The target was a Fur family transcriptional regulator from Pedobacter.

Target sequence: MNIGDEHYGKLLDKYNLKKTKTRLSVLEILDSSETAVSQPILEKTLGKDTDRVTLYRVLKSFEDKCIIHKIIDKNGTSFYALCDSIDHLHQDHEMHVHFNCVVCLKVYCVDDLKLPHMPLPKGFTESSKSLVIYGTCEVCNKAALLYAGDKISES

Starting minibinder sequence: SLTPLQRTISLYPILTIAEFMVRRSRALGDREMENSVKRLIPITERVVRLVKKGDPGWRKATQEAIDLLKEMIKKAKDKLILTQIVVIIGMLRQ

The two are predicted to dock like this:
């Protein structure tokens, strides 16, 4: 077992999950990305050695235990990211804020953003909430400035 | 420096952007750009495959993709597409 496998193995032990190759690989893939990873990218990265049913079961299990969270974009594509919370009680009250860049199409997790209290109508009970913000990320804003106007000349 | 896994994951979003660029170019009636993006896709797929294999040939394939993207800049009529080309070049140069 390499150092990465031991780290993810301890995480799985904490959540009382068997250390399977698929579970370890999913954790490594999500941990290797600075942004949320789409379902198609997960499938392509895992390759033909992992069938779709096995992957869905792993992702569902991780989501149910709040190891990961799921974001669905406006086109119906699922994205996944590791939860940075280590306490399951805090997960019940945490609001998952995501920023979807309309240029590079990356999905950023904005973990430190807090929103004010939002009361529900009488008789409604909250199970969870999420917020998706669409805009242009820092990298793409910088790229746009490089070519604003006629700044294409070589000098 | 990026591990092969990190590089693979950082490159796959380029294909997502390229698929969007095909649809947008088609919607804008820019057939030349649509065809250029369709040529970019298999080159990018080859870069990813070579990175996954640990084959140093990914560097040459990456330069091929960058060269095509530089030609696409000259043809770009749409501000979003132009920005996306620049972003992809940056992603390839990581």
């Amino acid at each position: 077992m390499n150092i990465g496998d031991e780290h993810y193995g301890k995480l799985l032990d904490k959540y009382n999950l068997k250390k399977t190759k698929t579970r370890l690989s999913v954790l490594e893939i999500l941990d290797s990305s600075e942004t949320a990873v789409s379902q198609p990218i997960l499938e392509k990265t895992l390759g033909k050695d992992t069938d779709r049913v096995t992957l869905y079961r792993v992702l569902k299990s991780f989501e149910d235990k709040c190891i990961i969270h799921k974001i669905i974009d406006k086109n119906g594509t699922s994205f996944y990211a590791l939860c940075d919370s280590i306490d399951h009680l805090h997960q019940d009250h945490e609001m998952h804020v995501h920023f979807n860049c309309v240029v590079c199409l990356k999905v950023y997790c904005v973990d430190d953003l807090k929103l004010p209290h939002m009361p529900l109508p009488k008789g409604f009970t909250e199970s969870s909430k999420s917020l998706v913000i669409y805009g242009t990320c820092e990298v793409c804003n910088k790229a746009a400035l490089l070519y604003a106007g006629d700044k294409i000349s070589e000098s | 420096s990026l591990t092969p896994l990190q590089r693979t994951i950082s490159l796959y979003p380029i294909l997502t952007i390229a698929e969007f660029m095909v649809r947008r170019s088609r919607a804008l009636g820019d057939r030349e750009m649509e065809n250029s993006v369709k040529r970019l896709i298999p080159i990018t797929e080859r870069v990813v495959r070579l990175v996954k294999k640990g084959d140093p040939g990914w560097r040459k394939a990456t330069q091929e993709a960058i060269d095509l993207l530089k030609e696409m800049i000259k043809k770009a009529k749409d501000k979003l597409i132009l920005t996306q080309i620049v972003v992809i070049i940056g992603m390839l140069r990581q």

Every structure and binding outcome described here was computed, not measured.

## Round 1: binder positions 12 and 17

Swapping Tyr12 to Leu and Ile17 to Glu was predicted to be highly detrimental to binding. Both sites lay in the binder's first helix, where Tyr12 had rested against target Ile41, Lys44 and Thr45, and Ile17 against target Cys104. The variant could not be docked with confidence, so its contacts were unknown. Losing a broad ring and putting a charge at a nonpolar contact were both plausible causes. The starting design remained the running best.

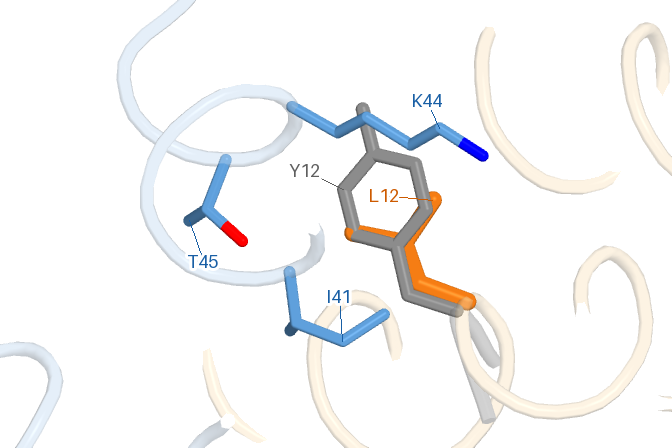
Binder Tyr12 to Leu near target Ile41, Lys44 and Thr45, with the old side chain gray, the new one orange and target residues blue. These views use one predicted model apiece and draw its polar contacts as dashes; the text goes by what most predictions agree on, which may be fewer bonds.

## Round 2: binder positions 4 and 86

The variant with Pro4 to Arg and Val86 to Tyr was predicted to be an impaired binder. Position 4 made no lasting target contact with either side chain. In the fourth helix, Val86 had touched target Ala143 and Tyr147, whereas tyrosine reached only Tyr147, perhaps being too bulky to settle against the alanine. Binder Pro13 picked up target Lys106, but both swaps were dropped.

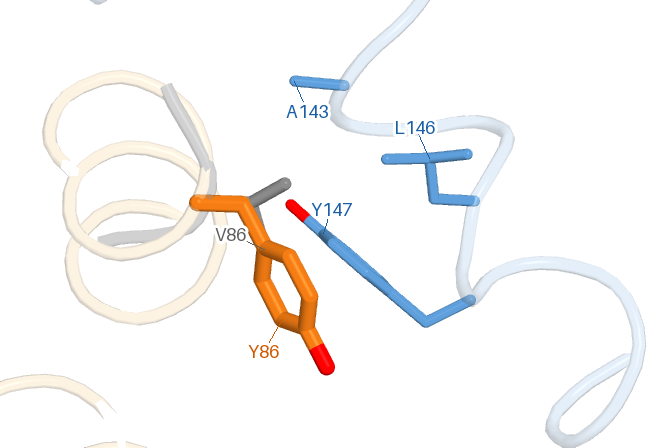
Binder Val86 to Tyr beside target Ala143, Leu146 and Tyr147.

## Round 3: binder positions 20 and 87

With Phe20 to Val and Val87 to Phe, the modelled association was far weaker than in the running best. Phe20 had leaned on Leu105 in a target strand, which the shorter valine only grazed. Phe87 kept its predecessor's contact with target Cys140 and added Cys104 and Val139. Elsewhere, binder Ile17 gained target Leu105, while binder Thr83 lost target Ala143. The larger ring may have nudged the fourth helix out of place, a reminder that extra contacts need not mean a better fit. Neither swap was kept.

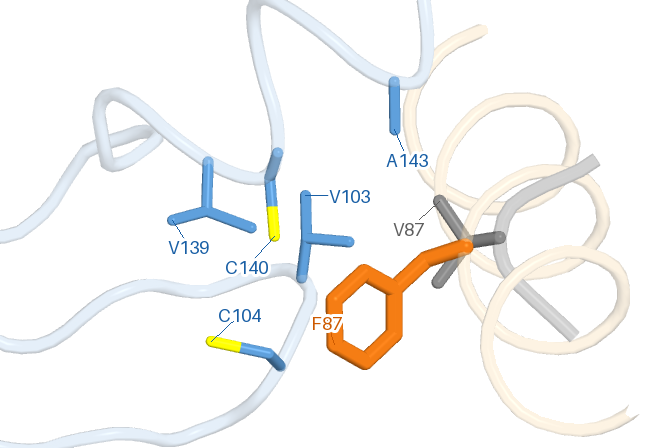
Binder Val87 to Phe among target Val103, Cys104, Val139, Cys140 and Ala143.

## Round 4: binder positions 9 and 86

Ile9 to Lys with Val86 to Ala, against the running best: a large predicted advantage to the running best. The binder shifted on the target. Ile9 had sat against target Ile29 and Ser33; lysine lay against Asp31 and Ser32 instead, with a backbone-to-backbone hydrogen bond to Ser32. Ala86 kept target Tyr147 but lost Ala143. Both swaps removed branched hydrophobic side chains that probably helped seat the binder, and both were discarded.

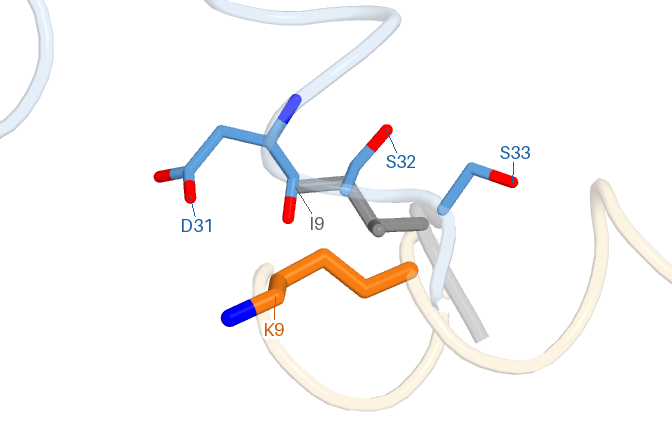
Binder Ile9 to Lys near target Asp31, Ser32 and Ser33, with the old binder laid onto the new pose.

## Round 5: binder positions 5 and 83

When Leu5 to Glu and Thr83 to Val were introduced, the predicted verdict was severe impairment. Leu5 had packed against target Glu28 and Ser32, but glutamate made no stable contact, possibly repelled by Glu28. Val83 retained target Val103 and Ala144 while losing Ala143. Binder Thr16 also left target Leu105, and binder Lys52 lost its hydrogen bond to the backbone of target Lys44. The running best stood.

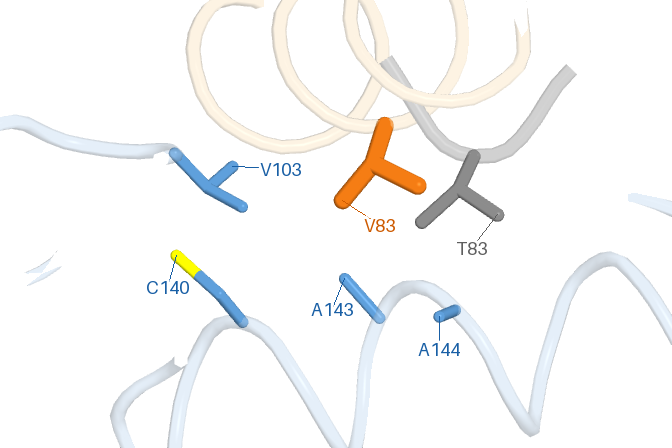
Binder Thr83 to Val near target Val103, Cys140, Ala143 and Ala144.

## Round 6: binder positions 20 and 84

For binding, Phe20 to Tyr with Gln84 to Met was computed to be strongly detrimental. Tyr20 did not hold on to target Leu105. Gln84 had both packed against target Val103 and hydrogen-bonded to its backbone; methionine preserved the packing but had no amide to make the bond. That may have left an exposed backbone group in this target loop without a partner. As in round 3, binder Ile17 gained target Leu105 and binder Thr83 lost target Ala143. The pair was set aside.

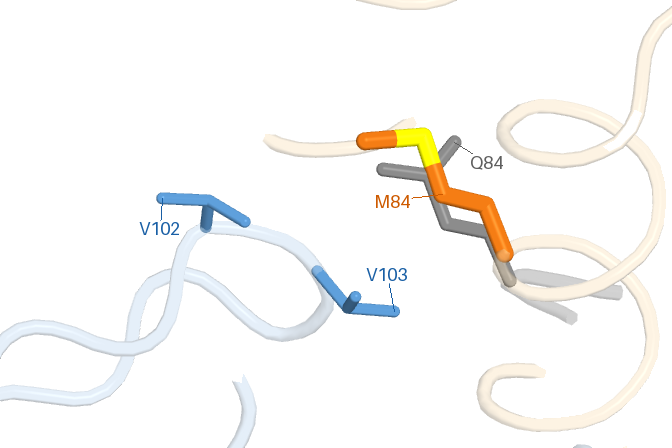
Binder Gln84 to Met beside target Val102 and Val103.

## Round 7: binder positions 20 and 83

The Phe20 to Trp, Thr83 to Val variant was expected to be a much impaired binder. Tryptophan still reached target Leu105, joined by binder Ile17. Val83, however, kept only target Ala144, losing Val103 and Ala143. Valine matches threonine in size and is more hydrophobic, yet both variants carrying it covered this patch less well, although each had a second swap that could share the blame. Nothing was carried forward.

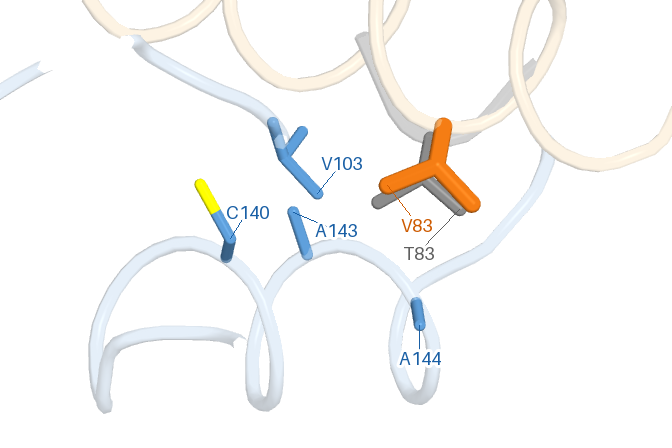
Binder Thr83 to Val, in the Trp20 variant, near target Val103, Cys140, Ala143 and Ala144.

## Round 8: binder positions 20 and 80

In the variant with Phe20 to Tyr and Leu80 to Ile, predicted binding was weaker than in the running best. Tyr20 again failed to stay on target Leu105, perhaps because its hydroxyl was poorly accommodated there. Leu80 had touched target Val103, whereas isoleucine, which branches closer to the backbone, made no consistent contact. Both swaps were left behind.

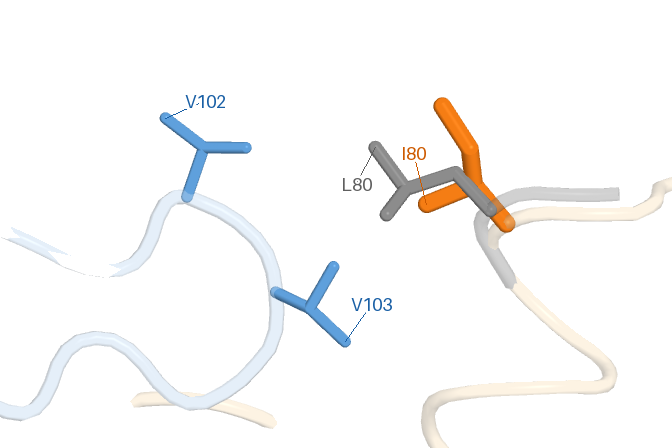
Binder Leu80 to Ile near target Val102 and Val103.

## Round 9: binder positions 20 and 80

Phe20 to Tyr with Leu80 to Ala, against the running best: the predicted advantage went to the running best. The contacts with target Leu105 and Val103 again disappeared from these positions. Binder Ile17 took up Leu105, and binder Thr83 lost target Ala143. Since isoleucine and alanine gave similar outcomes, the shared Tyr20 was a suspect, though it was never tested alone. The starting design stayed in place.

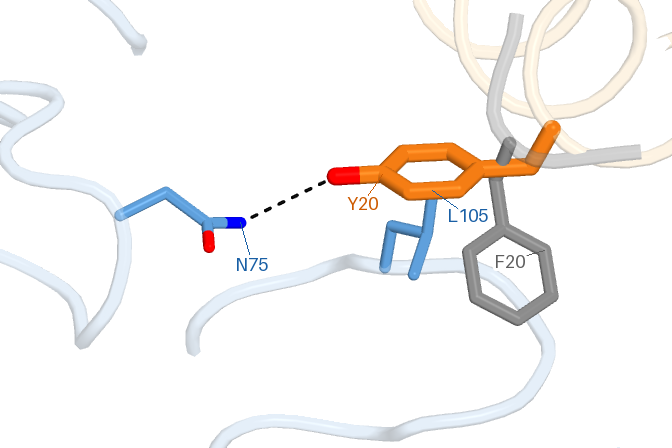
Binder Phe20 to Tyr near target Asn75 and Leu105.

## Round 10: binder positions 52 and 82

Once Lys52 to Arg and Leu82 to Phe were introduced, the predicted verdict was improvement. In the second helix, Arg52 kept the hydrogen bond to target Lys44's backbone, added one to Thr45's backbone and packed against Thr45; arginine's forked tip suits neighbouring carbonyls. Phe82 extended leucine's contact with target Tyr147 to include Leu146, plausibly because a ring covers more of that hydrophobic surface.

Target Tyr147 also gained packing from binder Lys79 and a backbone hydrogen bond with binder Lys77, while losing binder Val86. Binder Phe20 left target Leu105, suggesting that this contact was dispensable. Both swaps entered the new running best.

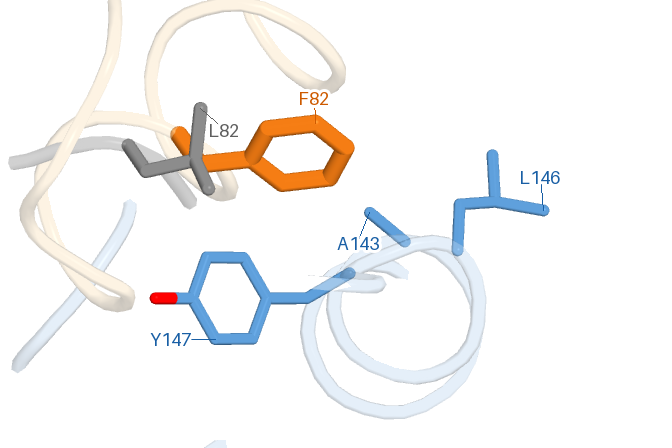
Binder Leu82 to Phe beside target Ala143, Leu146 and Tyr147.

## Round 11: binder positions 82 and 91

Phe82 to Ile with Met91 to Tyr was predicted to be very detrimental to binding. Ile82 held target Tyr147 but lost Leu146. The links from binder Lys77 and Lys79 to Tyr147 vanished, although binder Ile73 and Val86 returned to it, and binder Thr83 lost target Ala143. Tyr91 packed against target Lys106, which methionine had only brushed, as did binder Pro13. The pattern suggested that the ring at 82 mattered, though Tyr91 may have done harm too. Neither swap was retained.

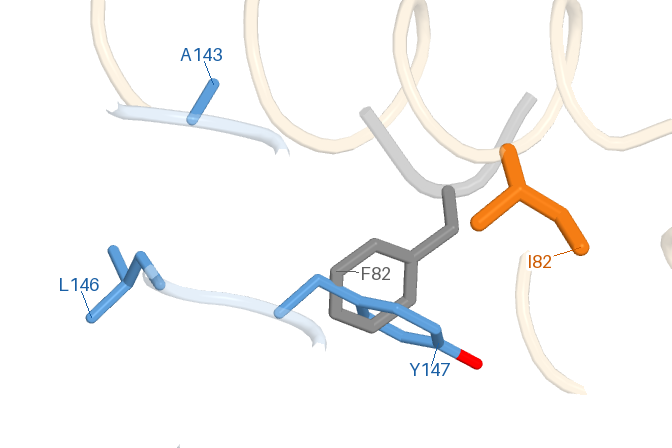
Binder Phe82 to Ile beside target Ala143, Leu146 and Tyr147.

## Round 12: binder positions 13 and 83

The variant with Pro13 to Gln and Thr83 to Ile was predicted to be an improved binder. Gln13 kept proline's contact with target Ile41, reached Lys106 and hydrogen-bonded to the backbone of Cys104. Replacing proline may also have steadied the first helix. Ile83 covered target Val103, Ala143 and Ala144 as threonine had, but with a wholly nonpolar side chain, whose extra length may explain why it held Ala143 where valine had not. Binder Phe20 regained target Leu105, and binder Lys77 lost its hydrogen bond. The swaps joined the running best together, their separate contributions unknown.

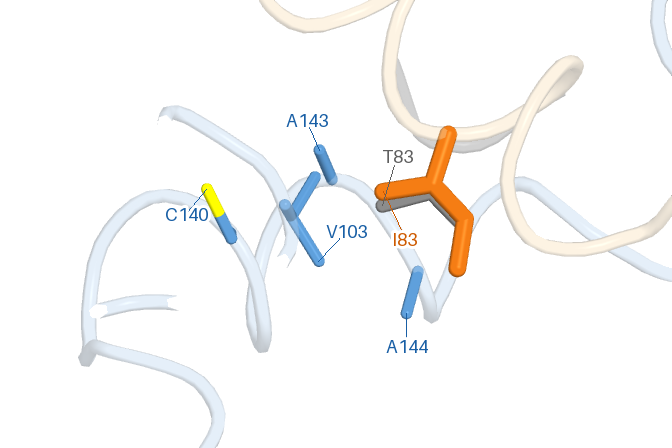
Binder Thr83 to Ile near target Val103, Cys140, Ala143 and Ala144.

## Round 13: binder positions 9 and 84

With Ile9 to Val and Gln84 to Glu, the computed association was weaker than in the running best. Ile9 had packed against target Ile29; valine merely skimmed it and Ser32, Ile41 and Thr45. Glu84 hardly reached target Val103 and lost the backbone hydrogen bond, probably because a carboxylate cannot donate one as an amide can. Binder Gln6 gained a hydrogen bond to target Ser32's backbone, while binder Gln13 lost target Lys106. Both swaps were dropped.

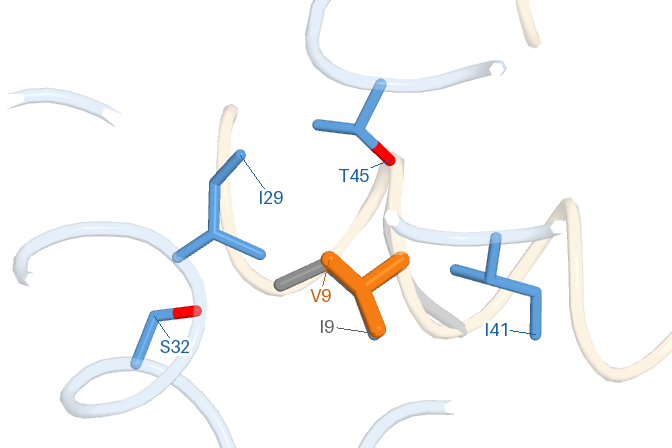
Binder Ile9 to Val among target Ile29, Ser32, Ile41 and Thr45.

## Round 14: binder positions 8 and 52

Thr8 to Ser with Arg52 to Met, against the running best: roughly a tie in predicted binding. Ser8 gave up a faint contact with target Thr45. Met52 lost arginine's hydrogen bonds and only brushed target Lys44 and Thr45. Those bonds apparently contributed little, perhaps because water could replace them, which hinted that Phe82 had mattered more in round 10. The running best was unchanged.

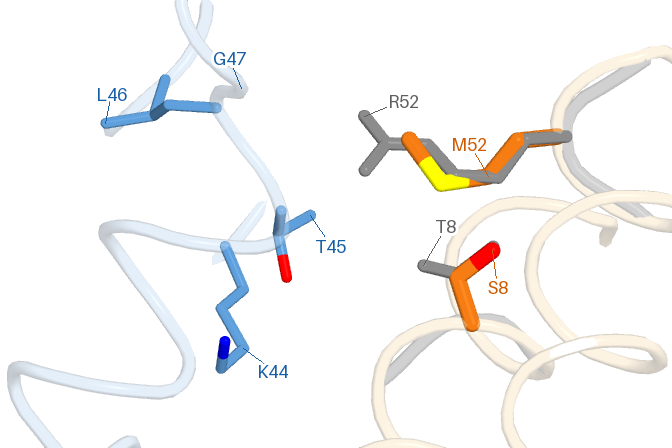
Binder Arg52 to Met and Thr8 to Ser near target Lys44, Thr45, Leu46 and Gly47.

## Round 15: binder positions 74 and 80

When Lys74 to Ala and Leu80 to Arg were introduced, the predicted verdict was essentially no change. Position 74, in the third helix, had no persistent target contact either way. Arg80 traded leucine's packing on target Val103 for glancing contact with Val102 and Val103. This tolerance suggested a peripheral site and strengthened the suspicion of Tyr20 in rounds 8 and 9, though the surrounding design had since changed. Neither swap was adopted.

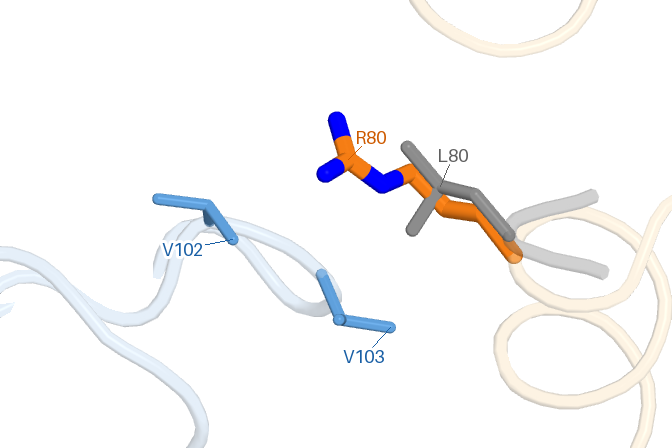
Binder Leu80 to Arg near target Val102 and Val103.

## What the target wanted

The best design came from round 12 and carried Pro13 to Gln, Lys52 to Arg, Leu82 to Phe and Thr83 to Ile. It had a confidently modelled interface and was predicted to bind far better than the start.

Final sequence: SLTPLQRTISLYQILTIAEFMVRRSRALGDREMENSVKRLIPITERVVRLVRKGDPGWRKATQEAIDLLKEMIKKAKDKLIFIQIVVIIGMLRQ

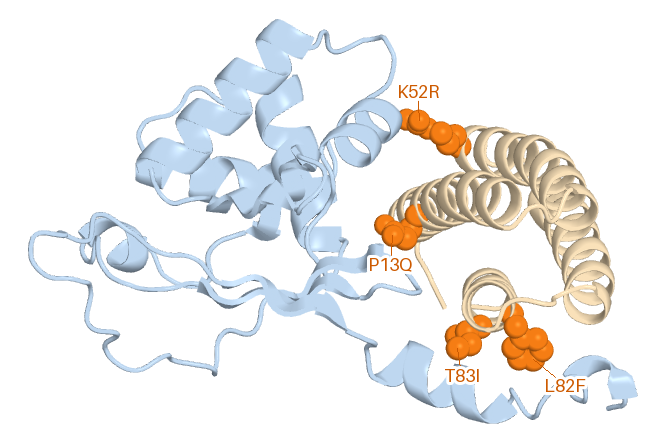
The final complex, with the target pale blue, the binder pale orange and side chains that differ from the start as orange spheres.

Because swaps came in pairs, preferences at single positions were inferences. On the binder's first helix, the predictions favored hydrophobic Leu5 and Ile9 against the target helix bearing Glu28, Ile29 and Ser32, aromatic Tyr12 over target Ile41, Lys44 and Thr45, and nonpolar Ile17 at target Cys104. On the fourth helix, they favored aromatic Phe82 over target Leu146, Tyr147 and Ile152, Ile83 across target Val103, Ala143 and Ala144, and compact valines at 86 and 87 against target Ala143 and Cys140, respectively. Binder Gln13 and Gln84 supplied amides for the target backbone at Cys104 and Val103.

The predictions disfavored variants with charges at binder positions 5, 9, 17 or 84, rings at 86 or 87, valine at 83, or replacements for Phe20. Positions 8, 52, 74 and 80 appeared more forgiving.